Substitutions in a nanobody against a Streptomyces leucine-rich repeat protein

The target is a leucine-rich repeat domain-containing protein from Streptomyces, possibly a single domain of it.

Target sequence: MIDQASVDLGTVVRHQELTRLYVGSCRRVSGLEALRELPHLTYLSLSDCEGPIDLTPLAGLENLTIHTYLNTPVRGAALFPPERLIRHR

Starting nanobody, numbered sequentially rather than by an antibody scheme: QVKLQESGGGLVQPGESLTLSCAVSVRVSIINIVGWYRQAPGKQREMVASITKLGRLEYLDSVKGRFTVSRDNTKNTVKLQMNSLKPEDTAIYYCNAIRLSLSEKYDYWGQGTQVTVSS

A model of the two together, with the target as the first chain:
């Protein structure tokens, strides 16, 4: 049985104080739009995730910097200036 | 909190093989990324090989095809099989582990084990 590490980011919204969020080792990531409800979030890390992860809902969050690692597959990257979406190997 | 202990280093001739082992003080299955770095005298530390919780592998280009990283969840160890060793592989080899929580990244290092390939 393959690991079914799925995460719904709607579940993190109760942590209103979060400034940094690390998402890693997930086969599915959903609920990214919920991150718009985190008023202090400035840093999102995505690594070791199967994708593609649709970043489009986050394009308007001008105080959020997104870091992707390990060639994590994403959609919507063209909506982000280079300083807001940093793609690491 | 997480302790890493390397073993298996030594002095070998060019073309020989070594297996490095790293004992992990917690269940290795909870670690997001484990791997090996090396540092030769006067050089910067460089990543050699890594394996992620989902099984993704990365290798330094100069070791591809010669080195193999693996993880044994039963024995809580990470191994580096080093074949066809060259003098340029001489370095201190460090085990590294990265664990992620919701809002934190924890980065752990071992003390290192010396690998010397005679010239």
């Amino acid at each position: 049985m393959i690991d079914q590490a799925s995460v719904d980011l709607g579940t993190v919204v109760r942590h209103q104080e979060l400034t940094r969020l690390y998402v890693g080792s997930c086969r599915r990531v959903s609920g990214l739009e919920a991150l718009r409800e985190l008023p202090h979030l400035t840093y999102l890390s995505l690594s070791d995730c199967e994708g593609p992860i649709d970043l489009t809902p986050l394009a308007g969050l001008e105080n959020l910097t997104i870091h992707t690692y390990l060639n994590t597959p994403v959609r919507g990257a063209a909506l982000f200036p280079p300083e807001r979406l940093i793609r690491h190997r | 909190q997480v302790k890493l202990q390397e073993s298996g280093g030594g002095l070998v001739q060019p073309g020989e093989s070594l297996t490095l082992s790293c004992a992990v003080s917690v269940r290795v299955s909870i670690i997001n990324i484990v791997g090996w770095y090396r540092q030769a005298p006067g050089k910067q530390r460089e990543m050699v090989a890594s394996i992620t919780k989902l099984g993704r592998l990365e290798y330094l280009d100069s070791v591809k095809g010669r080195f193999t990283v693996s993880r044994d969840n039963t024995k809580n160890t990470v191994k580096l099989q080093m074949n066809s060793l060259k003098p340029e592989d001489t370095a201190i080899y460090y085990c590294n582990a990265i664990r992620l929580s919701l809002s934190e990244k924890y980065d752990y290092w071992g003390q290192g084990t010396q690998v010397t390939v005679s010239s």

All structures and binding effects here are computational predictions, not laboratory measurements.

The first candidate makes L100->Q and L102->Y in the binder's CDR3 loop. L100 rests against target Y22, and L102 against target V12, H15, L18 and L21. Is this predicted to be the better binder? No, it is predicted worse, so the start remains the running best. Q100 still meets Y22, and Y102 keeps a backbone hydrogen bond to it but loses V12 and H15. A rigid ring may fit this largely hydrophobic patch poorly, though Q100 could share the blame.

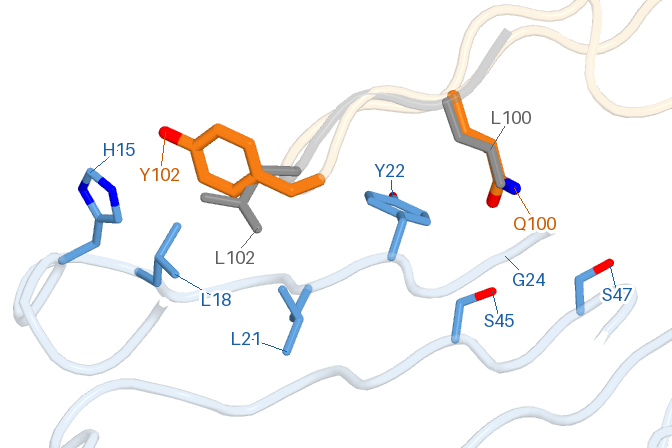
L102->Y and L100->Q near target H15, L18, L21 and Y22, with old side chains gray, new ones orange and target residues blue. These views use one predicted model apiece and draw its polar contacts as dashes; the discussion ignores those that don't recur across predictions.

Would you expect E58->M and L100->F to loosen the binder's hold? E58, in CDR2, forms a salt bridge with target R89, while L100 touches target Y22. No, the predicted hold is about the same, and neither substitution is kept. M58 only grazes the target, while F100 adds target G24 and S47 to its contacts. Extra packing may offset the lost bridge, or both changes may matter little.

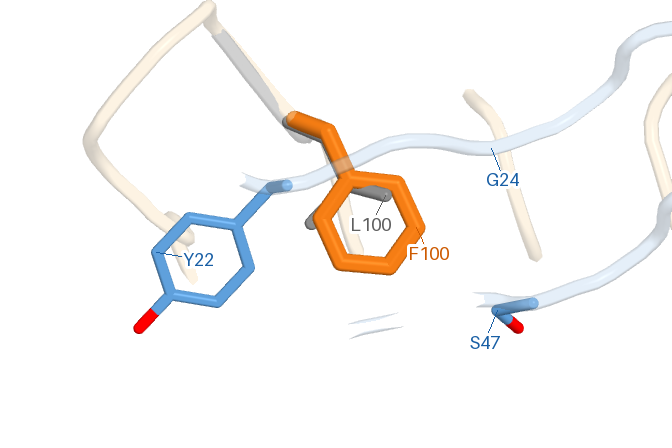
L100->F beside target Y22, G24 and S47.

N32->S, T52->E, S103->E and E104->K: keep or toss? N32 in CDR1 and T52 in CDR2 hydrogen-bond to target S25 and D48 respectively, while the CDR3 pair only brushes the target around Y22. Toss, as predicted binding is far worse. No reliable bound structure emerges. Placing glutamate beside the negative D48 is a plausible cause, but it is not tested alone.

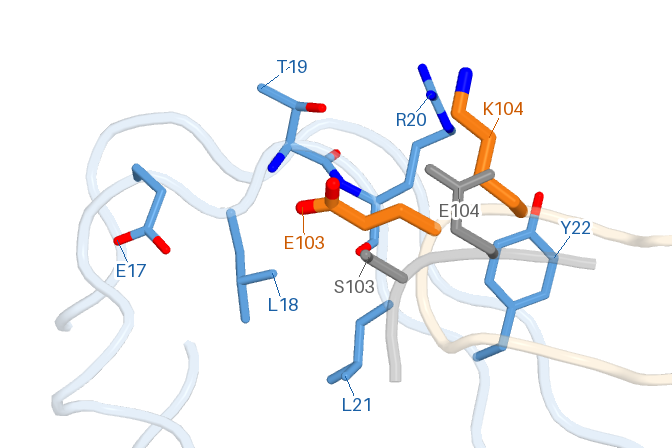
S103->E and E104->K overlaid on the earlier pose, near target L18, R20 and Y22.

In CDR2, T52 bonds to target D48, K53 lies against target S25, and E58 pairs with target R89. Do T52->I, K53->D and E58->R give a better predicted binder? No, a far worse one, with no dependable pose. Isoleucine lacks threonine's hydrogen-bonding hydroxyl, and both charge reversals could bring like charges together.

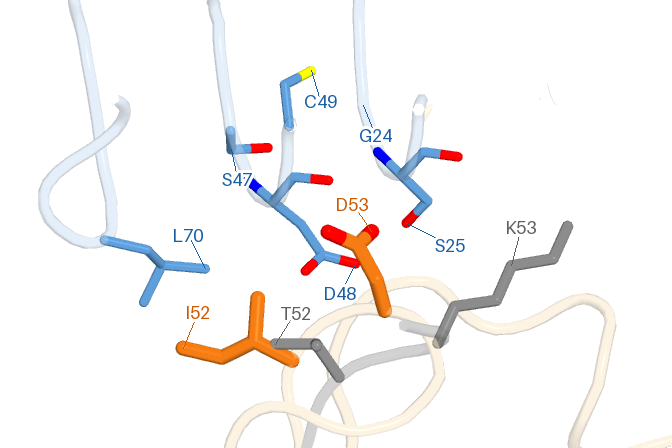
K53->D and T52->I overlaid on the earlier pose, near target S25 and D48.

Would you expect I33->D, S101->G, L102->M and S103->T to loosen the hold? L102 fills the target patch around H15 and L21, while I33 in CDR1, S101 and S103 make only glancing contact. No, the modelled hold tightens, and this becomes the running best. M102 lies against target I2, H15 and L21 and retains the backbone bond to Y22. D33 has no lasting contact, G101 and T103 touch lightly, and binder K53 gains a salt bridge to target D3. Flexible methionine and tiny glycine may help CDR3 settle, though no substitution can be credited individually.

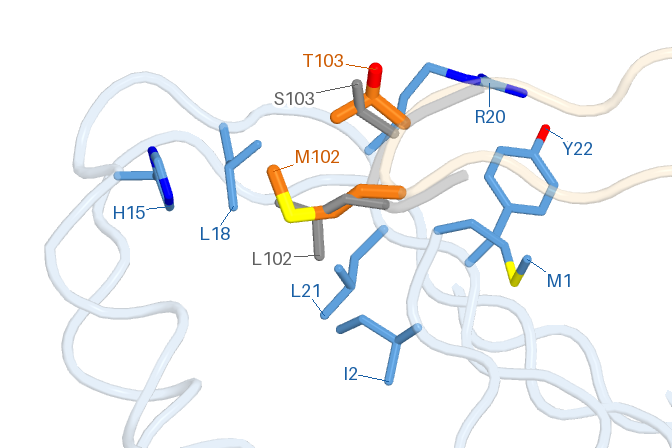
L102->M and S103->T near target I2, H15, L21 and Y22.

I30->L, T52->I, E58->Q and L100->F: keep or toss? I30 in CDR1 skims target D3, T52 bonds to target D48, E58 currently has no stable partner, and L100 meets target Y22. Toss, since binding is predicted to be far worse and the pose is uncertain. F100 was tolerated in an earlier pairing, so suspicion falls more on the loss of T52's hydroxyl.

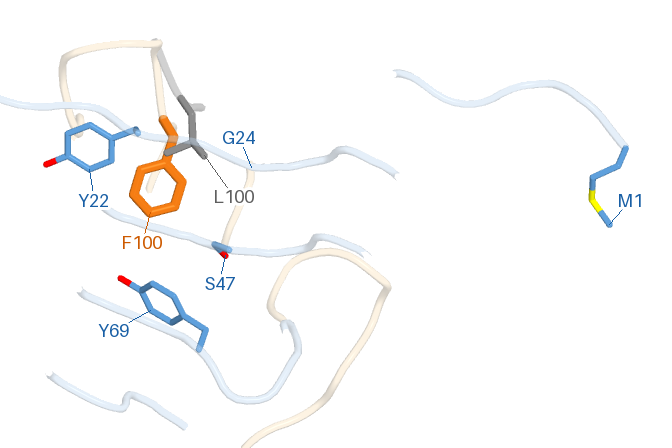
L100->F near target Y22, G24 and S47.

R56, in CDR2, forms a salt bridge with target D48 and leans on target N71, while T103 brushes target L18, R20 and Y22. Is the candidate with R56->N and T103->S predicted to bind better? Yes, and it becomes the running best. N56 hydrogen-bonds to D48 and keeps N71, while S103 remains peripheral. A compact polar group may suit this spot, but the contacts do not readily explain the gain: M102 loses target I2 and L21, and binder K64 approaches the similarly charged target R89.

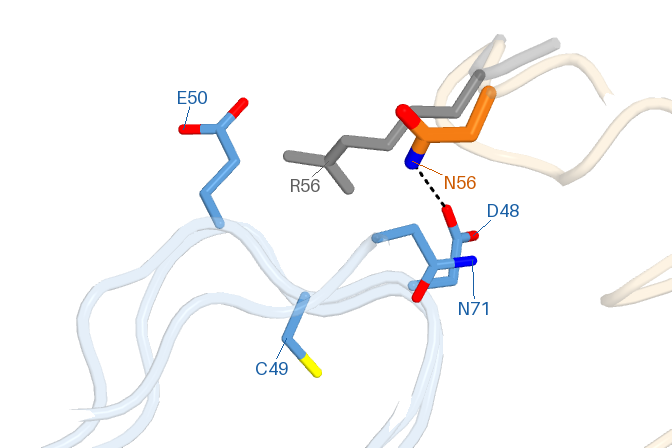
R56->N beside target D48 and N71.

Would you expect L54->R, E58->N and D107->E to weaken the hold? L54, in CDR2, lies against target S25, R27 and D48. E58 is again paired with target R89, and D107 in CDR3 has no steady contact. No, the predicted hold strengthens, giving a new running best. R54 keeps the backbone bond to D48 and gains a salt bridge with target E50. N58 only grazes R89, and E107 finds no steady partner. Arginine's reach and charge seem suited to this acidic loop, although its effect is not isolated.

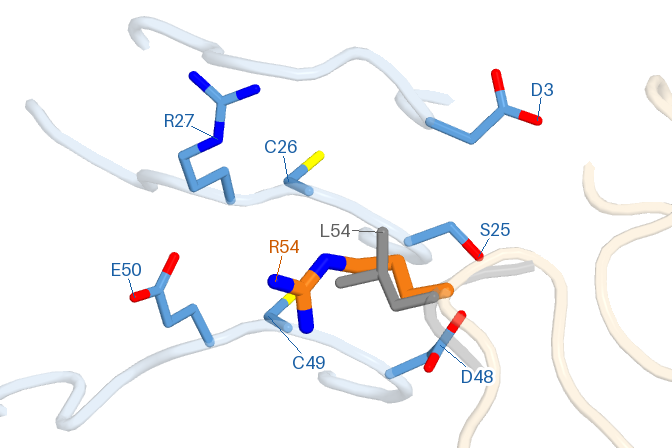
L54->R near target S25, R27, D48 and E50.

T52->D, R54->F, L100->Y and S103->R: keep or toss? T52 and R54 engage target D48 and E50, L100 touches target Y22, and S103 sits lightly by target R20. Toss, because the prediction is far worse, with no trustworthy pose. Adding a negative charge and removing a positive one beside the acidic loop is a likely contributor.

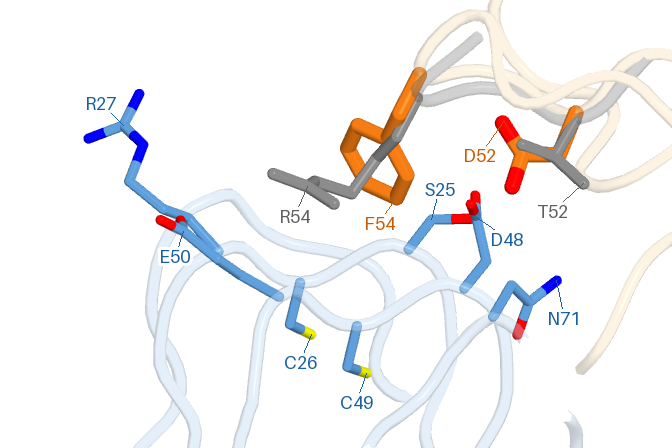
R54->F and T52->D overlaid on the earlier pose, near target S25, D48 and E50.

In the running best, I30 skims target D3, R54 pairs with target E50, L100 meets target Y22, and G101 now makes a backbone hydrogen bond with target M1. Do I30->R, R54->Y, L100->M and G101->V improve predicted binding? No, it falls steeply, and the binder cannot be placed reliably. Tyrosine cannot replace the salt bridge, and branched valine may crowd the backbone contact.

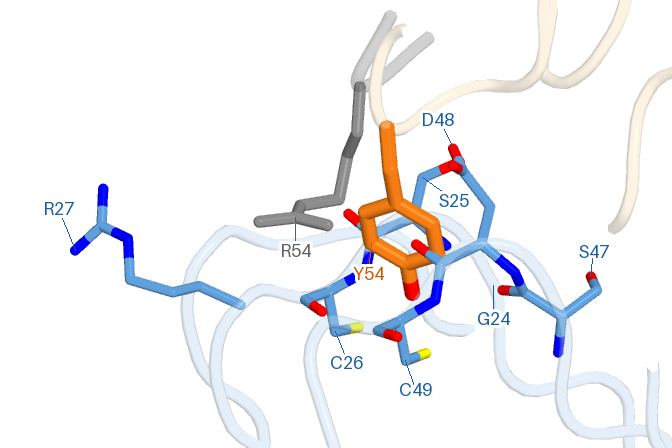
R54->Y overlaid on the earlier pose, near target S25, R27 and D48.

Would you expect R54->W, G101->W and S103->N to loosen the hold? R54 bridges to target E50, G101 bonds to target M1, and S103 lies at the margin. Yes, the computed hold loosens greatly, leaving no clear pose. Bulky rings probably substitute poorly for a flexible positive chain and a residue with no side chain.

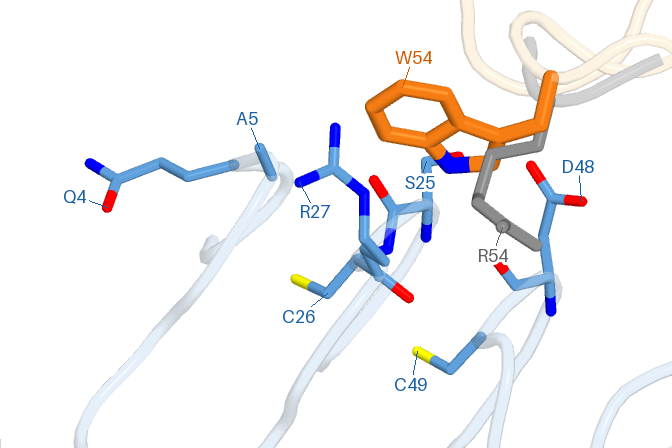
R54->W overlaid on the earlier pose, near target S25, R27 and D48.

N32->L, R54->Y and G101->I: keep or toss? The existing residues make polar links to target S25, E50 and M1 respectively. Toss, as the candidate is predicted to bind far worse and has no convincing pose. Leucine cannot supply N32's side-chain hydrogen bond, which may compound the lost charge at 54 and added bulk at 101.

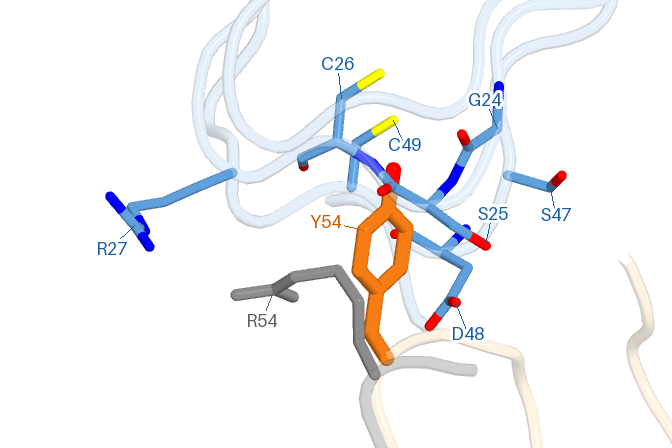
R54->Y overlaid on the earlier pose, with target G24, S25, R27 and D48.

T52 hydrogen-bonds to target D48, while K53 pairs with target D3, rests on S25 and bonds to D48 through its backbone. Is the candidate with T52->L and K53->R predicted to be better? No, far worse, and its pose is unresolved. Since arginine preserves the charge, the likelier problem is hydrophobic leucine beside D48, though arginine's shape could also matter.

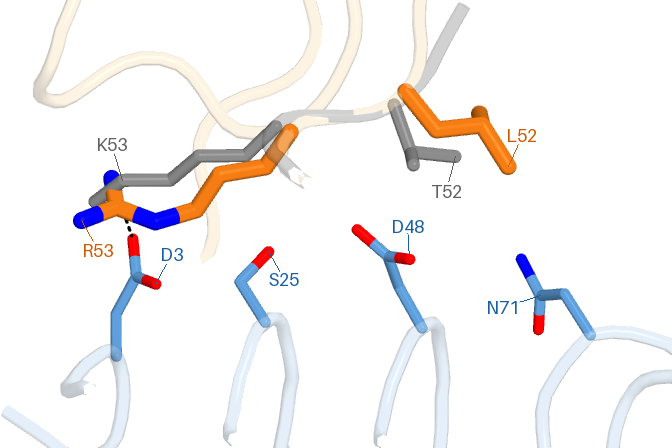
K53->R and T52->L near target D3, S25 and D48.

Would you expect N32->T and S103->L to loosen the hold? N32 hydrogen-bonds to target S25, and S103 brushes target L18, R20 and Y22. Yes, the predicted loss is large. T32 merely grazes S25 and D48. L103 settles against L18, but binder M102 loses H15 and L18, and K53 loses its backbone bond to D48. Threonine may be too short to replace asparagine, while leucine may displace its neighbor.

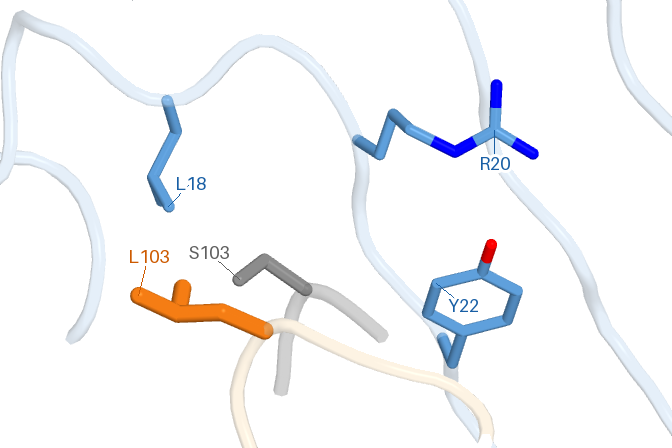
S103->L beside target L18, R20 and Y22.

L100->T and G101->W: keep or toss? L100 rests on target Y22, and G101 bonds to the backbone of target M1. Toss, since modelled binding is far worse. T100 still touches Y22, but W101 makes no lasting contact and the M1 bond is gone. This suggests little room for bulk at 101, although the smaller residue at 100 may contribute.

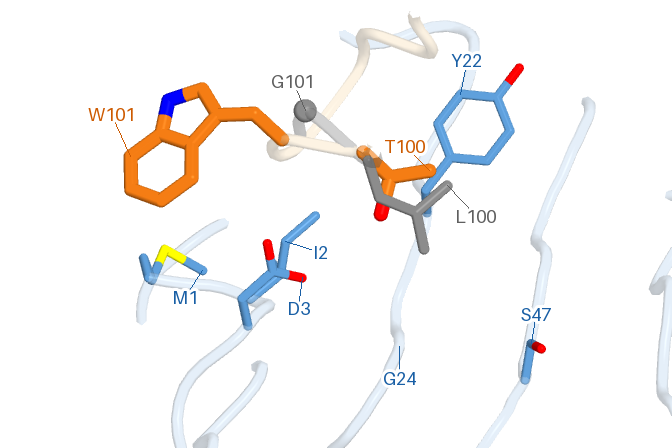
L100->T and G101->W near target M1, D3 and Y22.

S103 only brushes the target, while K105 in CDR3 lies against target Y22. Do S103->G and K105->H make a better predicted binder? No, a much poorer one, without a reliable pose. Histidine may not reproduce lysine's long contact with the ring, or another glycine may leave the loop too mobile.

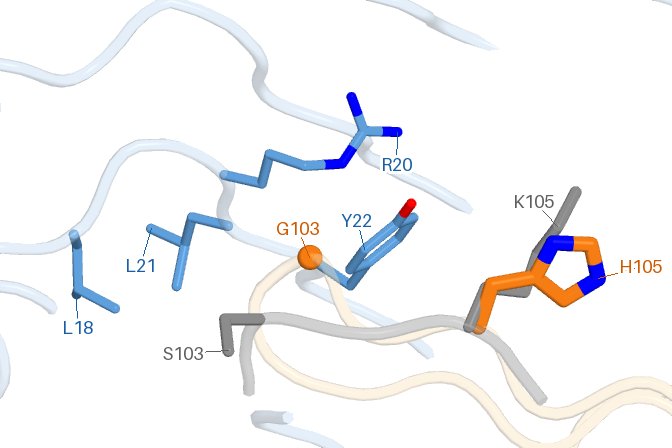
S103->G and K105->H overlaid on the earlier pose, near target R20 and Y22.

Would you expect R54->N, N56->V, G101->R and S103->K to loosen the hold? R54 and N56 engage target E50 and D48, G101 bonds to target M1, and S103 sits near target R20. Yes, it is predicted to loosen sharply, and no dependable pose is found. Likely causes include lost polar links in CDR2 and new positive charges near R20.

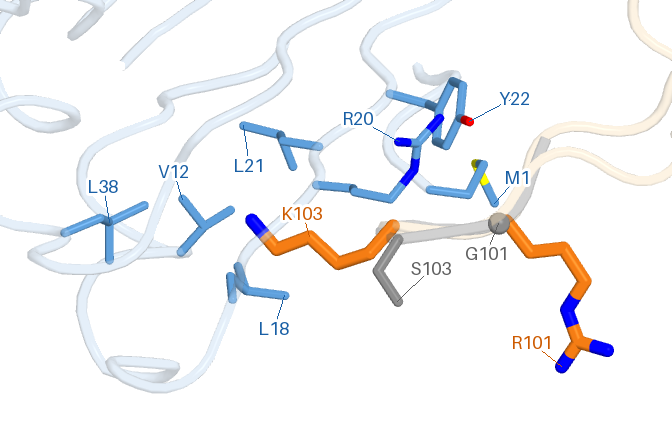
S103->K and G101->R overlaid on the earlier pose, near target M1, R20 and Y22.

The best design overall carries I33->D, L54->R, R56->N, E58->N, S101->G, L102->M and D107->E. It is predicted to bind far better than the start, with a confidently modelled interface.

Its sequence: QVKLQESGGGLVQPGESLTLSCAVSVRVSIINDVGWYRQAPGKQREMVASITKRGNLNYLDSVKGRFTVSRDNTKNTVKLQMNSLKPEDTAIYYCNAIRLGMSEKYEYWGQGTQVTVSS

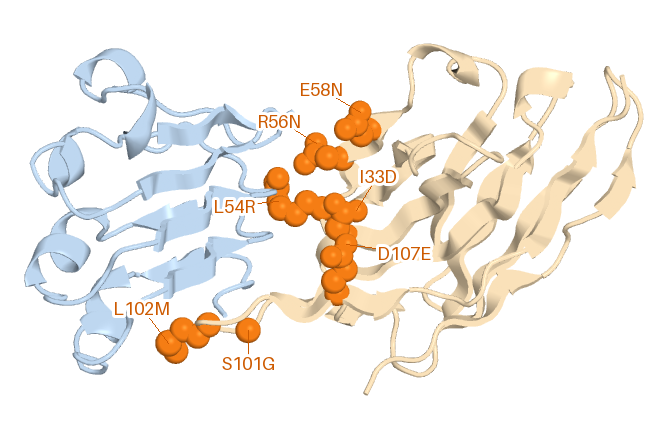
The whole final complex, with the target pale blue, the binder pale orange and side chains that differ from the start as orange spheres.

Around the target's acidic D48 and E50, the predictions favor polar and positive binder residues: threonine at 52 and asparagine at 56 to hydrogen-bond with D48, and arginine at 54 to reach E50. Nearby, lysine at 53 pairs with target D3, and asparagine at 32 bonds to target S25. The salt bridge from binder position 58 to target R89 appears dispensable.

Around target Y22, they favor leucine at 100 and lysine at 105 against the ring, glycine at 101 beside target M1, and a small polar residue at 103. Position 102 seems to suit a flexible hydrophobic chain such as methionine, which lies against target M1, H15 and L18 while its backbone bonds to Y22.

The predictions argue against hydrophobic or acidic replacements at 52, aromatic rings at 54, bulk at 101 and replacing N32. Because every candidate combines substitutions, these preferences remain inferences from recurring patterns.